Nanobody side chains at the surface of a Finegoldia glutaredoxin domain

The target was a glutaredoxin domain-containing protein from Finegoldia. Its site combined a hydrophobic helical face with neighbouring loops, bordered by lysines and aspartates.

Target sequence: MKLKLYMSEKCPDCVDAIEILKNAGIDYEEINITDSMKNLKEFFTYRDNRKEFESIVKDNKVGVPMITDGKKIVFFEKLEDLRVFDED

Starting nanobody sequence: QVQLVESGGGLVQAGGSLRLSCAASGFTDSMIVINWFRRAPGKEREFVAAIMLEDDDTFYTDSVQGRFTISRDHAKNTVSLQMNSLRPEDTAVYYCAAMIFRDSDARFYWGQGTRVTVSA

Modelled complex:
Amino acid sequence: MKLKLYMSEKCPDCVDAIEILKNAGIDYEEINITDSMKNLKEFFTYRDNRKEFESIVKDNKVGVPMITDGKKIVFFEKLEDLRVFDED
Amino acid sequence: QVQLVESGGGLVQAGGSLRLSCAASGFTDSMIVINWFRRAPGKEREFVAAIMLEDDDTFYTDSVQGRFTISRDHAKNTVSLQMNSLRPEDTAVYYCAAMIFRDSDARFYWGQGTRVTVSA
Repeated sequence: MKLKLYMSEKCPDCVDAIEILKNAGIDYEEINITDSMKNLKEFFTYRDNRKEFESIVKDNKVGVPMITDGKKIVFFEKLEDLRVFDED
Repeated sequence: QVQLVESGGGLVQAGGSLRLSCAASGFTDSMIVINWFRRAPGKEREFVAAIMLEDDDTFYTDSVQGRFTISRDHAKNTVSLQMNSLRPEDTAVYYCAAMIFRDSDARFYWGQGTRVTVSA
């Protein structure tokens, strides 16, 4: 399973997420949304089109850290959140 | 306090031009990206353009690529959106928004919006 983490190094919650994922040996690709306009555009596509972002947008949050396998997404806080990708 | 104030909206005929401005104040050293979003009548808010404040790199939604230009005046701490070759479907309230990574949550801060009406 190939996971992507949408993040910024300027976001403390993202720094925490990376530490959790690396300590658990999770294989993932970092997508830094503040270092690359391509990555930011990809992130805004999720933000504009996914219903999971409704509360994020309502609360004026950016929505990072976000993890996806390309089909499902989760706003990551803890390792147990990855369970969503084990289903199906 | 973060404040974003948009100006320059108005009524223009199709094919015309407008220039929007966004004046930013408060915590401006924490602003990472300045964006323009728009909301057309009866529709959801959509992304239009962004500028990275570190290097002035830009990107645009496909429907405005080549017609709109986002730029920054470093001396005035303002961001502008030059809108050329306007079409009726560009009619919307245009919002300036700042992406700020200051607290544990990254957030967007929004202006009040400026109305753009493009008549056929």

Residues were numbered sequentially along each chain, without an antibody scheme. The target's Met37, Leu40 and Phe44 formed the helical face, with Lys10, Cys11, Thr34 and Val62 in nearby loops. All structures and binding outcomes were predicted by a computer model, and none was measured. Each mutant was made from the running best, initially the starting nanobody, and compared with it.

The first mutant carried leucine in place of Met52 and glutamate in place of Thr58 in CDR2, with lysine in place of Arg107 in CDR3. It was predicted to bind more weakly. Met52 had rested against the target's Thr34, Met37 and Leu40, whereas leucine only grazed Thr34. Glutamate made no lasting contact, lysine lost the arginine's hydrogen bond to the target's Asp59 backbone, and the binder shifted position.

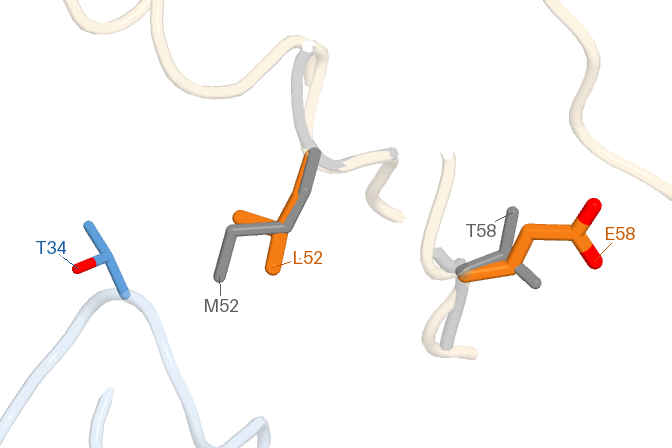
Leucine in place of Met52 and glutamate in place of Thr58 near target Thr34, with the old binder overlaid on the new pose, old side chains gray, new ones orange and the target blue. Only one of the repeated predictions is pictured each time, with dashes for its possible hydrogen bonds; the text counts only contacts that most of the models share.

Leucine in place of Ile32 in CDR1, with asparagine in place of Ser104 and phenylalanine in place of Asp105 in CDR3, was expected to reduce affinity. Leucine kept the contacts with the target's Lys10 and Thr34, position 104 remained peripheral, and position 105 still had no steady partner. The contacts did not explain the loss.

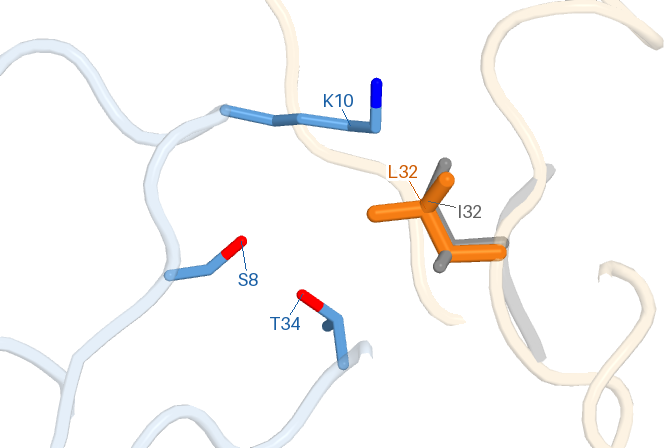
Leucine in place of Ile32, beside target Ser8, Lys10 and Thr34.

A CDR3 mutant with tyrosine in place of Asp103, leucine in place of Ser104 and phenylalanine in place of Arg107 was far less likely to bind, by the model. The first two positions had only brushed the target around Pro12, while Arg107 had engaged its Asp59 and Lys61. The mutant could not be placed reliably, and no single edit could be blamed.

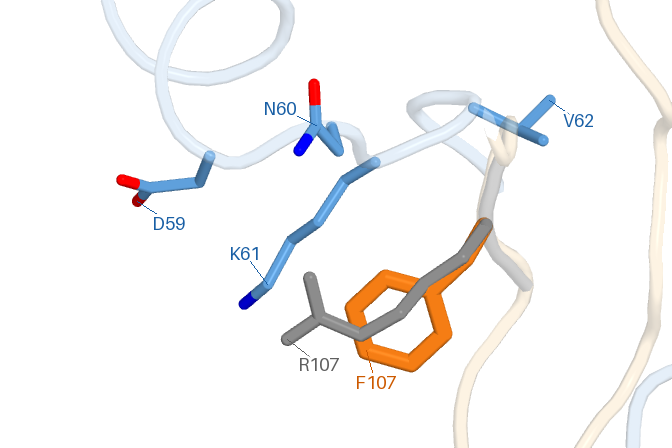
Phenylalanine in place of Arg107, with the target's Asp59 to Val62.

Asparagine in place of Met99, alone in CDR3, gave a large predicted loss. Methionine had lain against the target's Phe44 and Val62, and without it the model found no dependable arrangement. A short, polar amide was probably a poor match for these nonpolar neighbours.

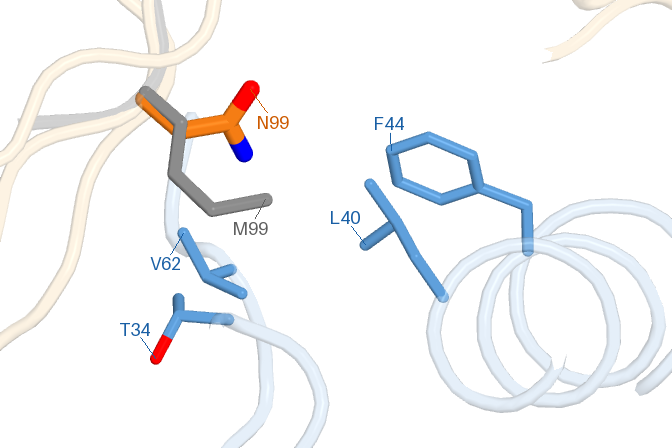
Asparagine in place of Met99, overlaid on the earlier pose, with target Leu40, Phe44 and Val62.

Aspartate in place of Phe101, also in CDR3, was predicted to diminish binding sharply. The ring had covered the target's Ser8, Lys10, Cys11 and Thr34, and the mutant's position was uncertain. A small carboxylate presumably could not replace that broad surface, even with a lysine nearby.

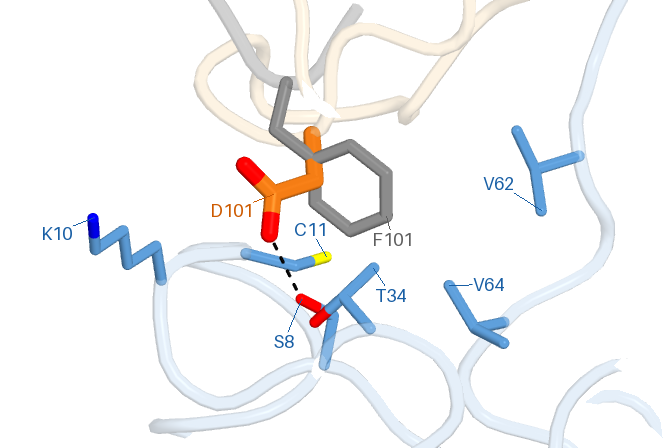
Aspartate in place of Phe101, with target Ser8, Lys10, Cys11 and Thr34.

The mutant with tyrosine in place of Phe108 in CDR3 was predicted to bind more weakly. Both residues met the target's Phe44, Arg47 and Val62 and shared a backbone hydrogen bond with its Asn60. The unchanged contacts offered no explanation, although the added hydroxyl may have been costly to bury.

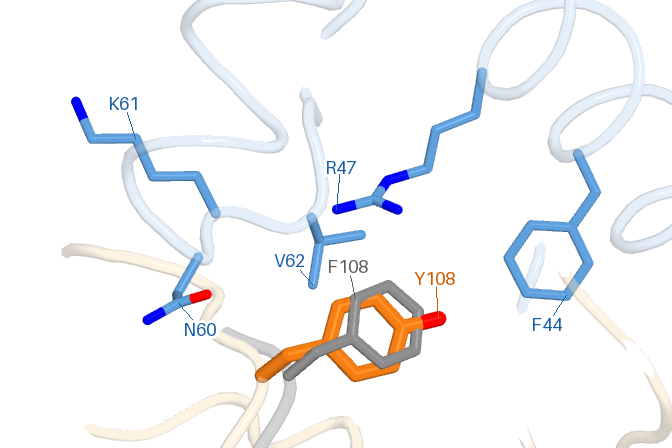
Tyrosine in place of Phe108, among target Phe44, Arg47, Asn60 and Val62.

Phenylalanine in place of Ile32, serine in place of Asp105 and leucine in place of Phe108 together were expected to reduce affinity. Leu108 retained its backbone bond but no longer reached the target's Phe44, Arg47 or Val62, and Phe32 lost target Thr34. The binder's Asp57 and Trp110 also lost their contacts, while Ser105 merely skimmed target Asp13. Removing the ring at 108 was a plausible cause, though it was not tested alone.

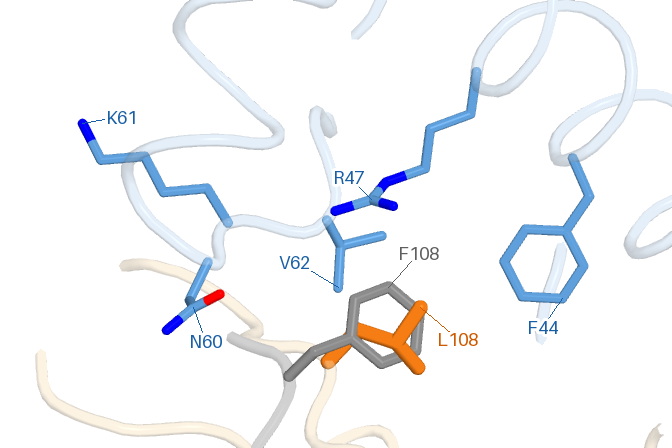
Leucine in place of Phe108, with target Phe44, Arg47, Asn60 and Val62.

Aspartate in place of Arg107 produced a predicted loss. It formed a salt bridge with the target's Lys61, but gave up the arginine's packing against that lysine and its hydrogen bond to the Asp59 backbone. Pairing opposite charges apparently did not compensate for a long side chain able to donate that bond.

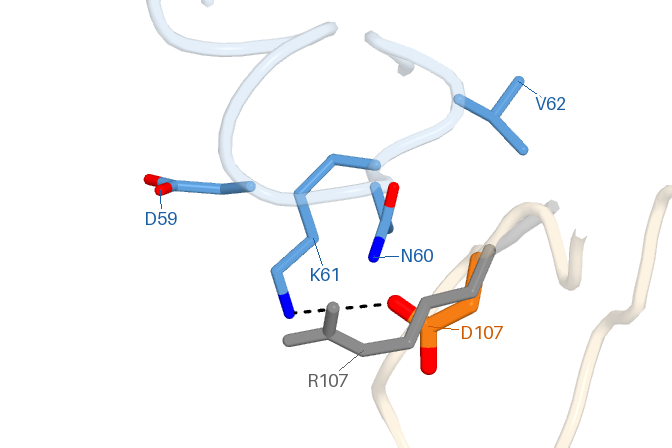
Aspartate in place of Arg107, beside target Asp59 and Lys61.

Arginine in place of Phe101 made the nanobody far less likely to bind, by the model. No reliable complex emerged to replace the ring's contacts around the target's Cys11. Since both charges fared badly here, the position seemed to need a hydrophobic, perhaps aromatic, side chain.

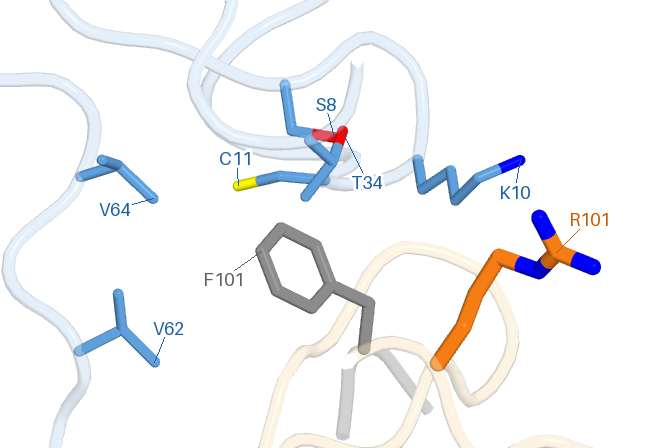
Arginine in place of Phe101, overlaid on the earlier pose, with target Lys10, Cys11 and Thr34.

Tryptophan in place of Asp57 in CDR2 was predicted to diminish binding. Aspartate had leaned on the target's Met37, but the indole found no steady partner, and the binder's Met52 also parted from Met37. A new salt bridge between binder Glu54 and target Lys10 evidently did not make up the difference.

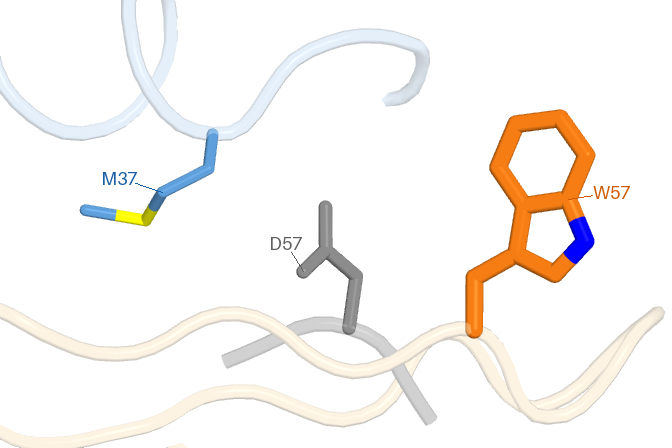
Tryptophan in place of Asp57, with target Met37.

A mutant combining tyrosine in place of Ala50 and leucine in place of Thr58 in CDR2 with tyrosine in place of Ala106 in CDR3 was predicted to bind much more weakly. Ala106 had sat against the target's Val62, bonded backbone to backbone, while the other two had lightly touched its Met37. Large rings may have crowded the interface, but the model gave no trustworthy structure to confirm this.

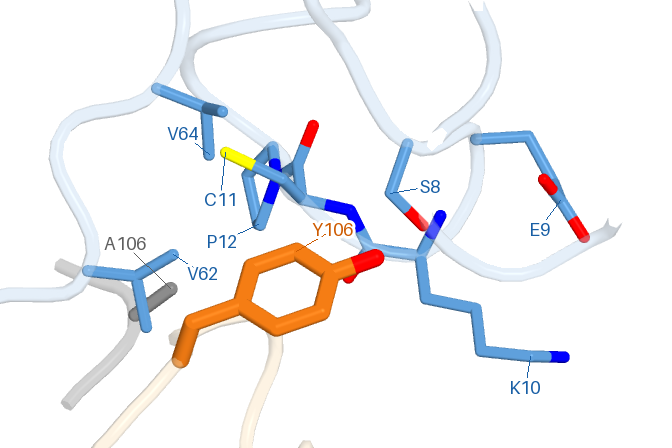
Tyrosine in place of Ala106, overlaid on the earlier pose, with target Cys11, Pro12 and Val62.

Histidine in place of Met99 was expected to reduce affinity greatly. As with asparagine, the binder could not be positioned with confidence. Both results suggested that the space beside the target's Phe44 and Val62 suited a flexible, nonpolar chain. The starting nanobody was still the running best.

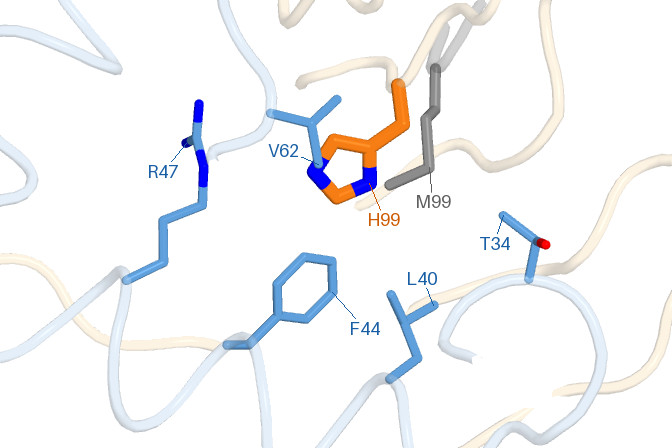
Histidine in place of Met99, with target Leu40, Phe44 and Val62.

Isoleucine in place of Val33 in CDR1, arginine in place of Met52 and proline in place of Asp103 together gave a predicted gain. The larger isoleucine kept the target's Leu40 and also reached its Thr34. Arginine exchanged methionine's nonpolar contacts for hydrogen bonds to the backbone of target Thr34 and Asp35, an acidic spot that probably suited its positive charge. Proline remained marginal near target Pro12, and the binder's Met99 lost contact with target Phe44. Credit could not be divided, and all three edits entered the running best.

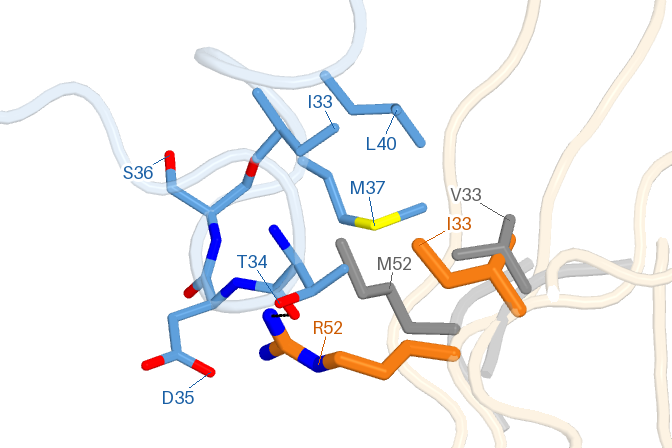
Arginine in place of Met52 and isoleucine in place of Val33, with target Thr34, Asp35, Met37 and Leu40.

On this background, leucine in place of Ile32, asparagine in place of Asp57 and leucine in place of Arg102 in CDR3 were predicted to diminish binding. Positions 32 and 102 kept much the same contacts, while asparagine held the target's Met37 more loosely than aspartate had. That loosening may have contributed, as it had seemed to with tryptophan.

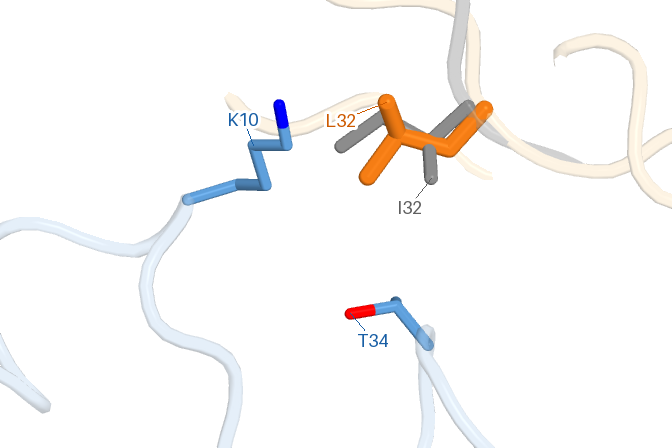
Leucine in place of Ile32, beside target Lys10 and Thr34.

The mutant with serine in place of Asp29 in CDR1, and methionine in place of Arg52 and serine in place of Glu54 in CDR2, was less likely to bind, by the model. Neither serine had a steady contact, although one removed a negative charge near the target's Asp35. Methionine lay against target Thr34 and Met37 but could not supply arginine's hydrogen bonds. This supported a role for Arg52 without isolating it.

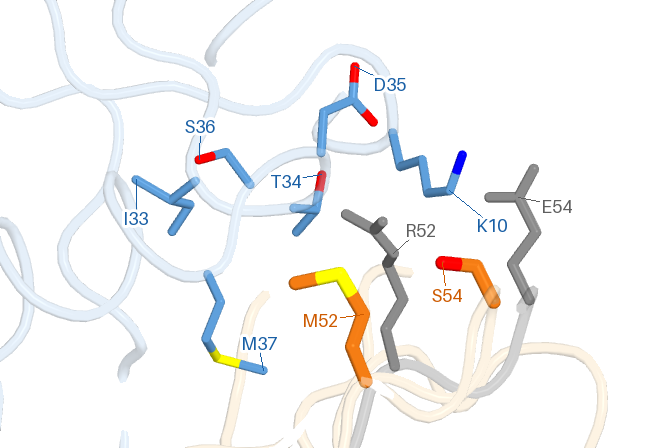
Methionine in place of Arg52 and serine in place of Glu54, with target Thr34, Asp35 and Met37.

Threonine in place of Phe59 in CDR2 was predicted to boost binding greatly. The ring had contacted the target's Met37 and Lys41, and threonine kept only Met37. However, the framework residues Phe47 and Tyr60 gained backbone hydrogen bonds to target Asp48 and Lys41, respectively, and the binder's Arg52 reached Met37, though its Phe101 drew away from target Val62 and Val64. The smaller side chain probably let the framework settle closer to the helix. The edit was kept.

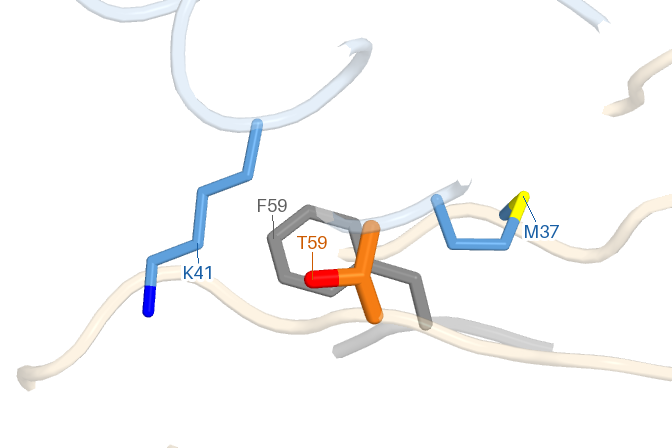
Threonine in place of Phe59, beside target Met37 and Lys41.

The best design overall thus carried Ile33, Arg52, Thr59 and Pro103, and was predicted to bind far more tightly than the starting nanobody, with a confidently modelled interface.

Final sequence: QVQLVESGGGLVQAGGSLRLSCAASGFTDSMIIINWFRRAPGKEREFVAAIRLEDDDTTYTDSVQGRFTISRDHAKNTVSLQMNSLRPEDTAVYYCAAMIFRPSDARFYWGQGTRVTVSA

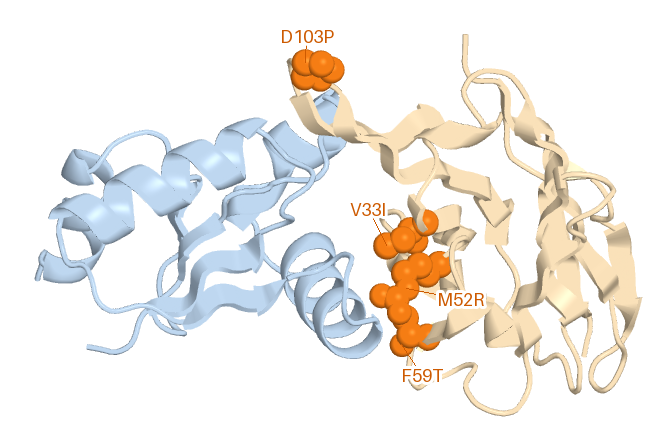
The final complex, with the target pale blue, the binder pale orange and side chains that differ from the start as orange spheres.

The predictions favored a binder with a hydrophobic CDR3 core: methionine at 99 and phenylalanine at 108 against the target's Phe44 and Val62, and phenylalanine at 101 beside its Cys11. Around this core they favored arginine at 107 for its bond to the target backbone, aspartate at 57, and a small threonine at 59. Arginine at 52, isoleucines at 32 and 33, and alanine at 106 were also preferred, though only on the evidence of combined edits. The predictions disfavored polar residues at 99, charges at 101, a hydroxyl on the ring at 108, an acid at 107, and bulky rings at 57 or 59.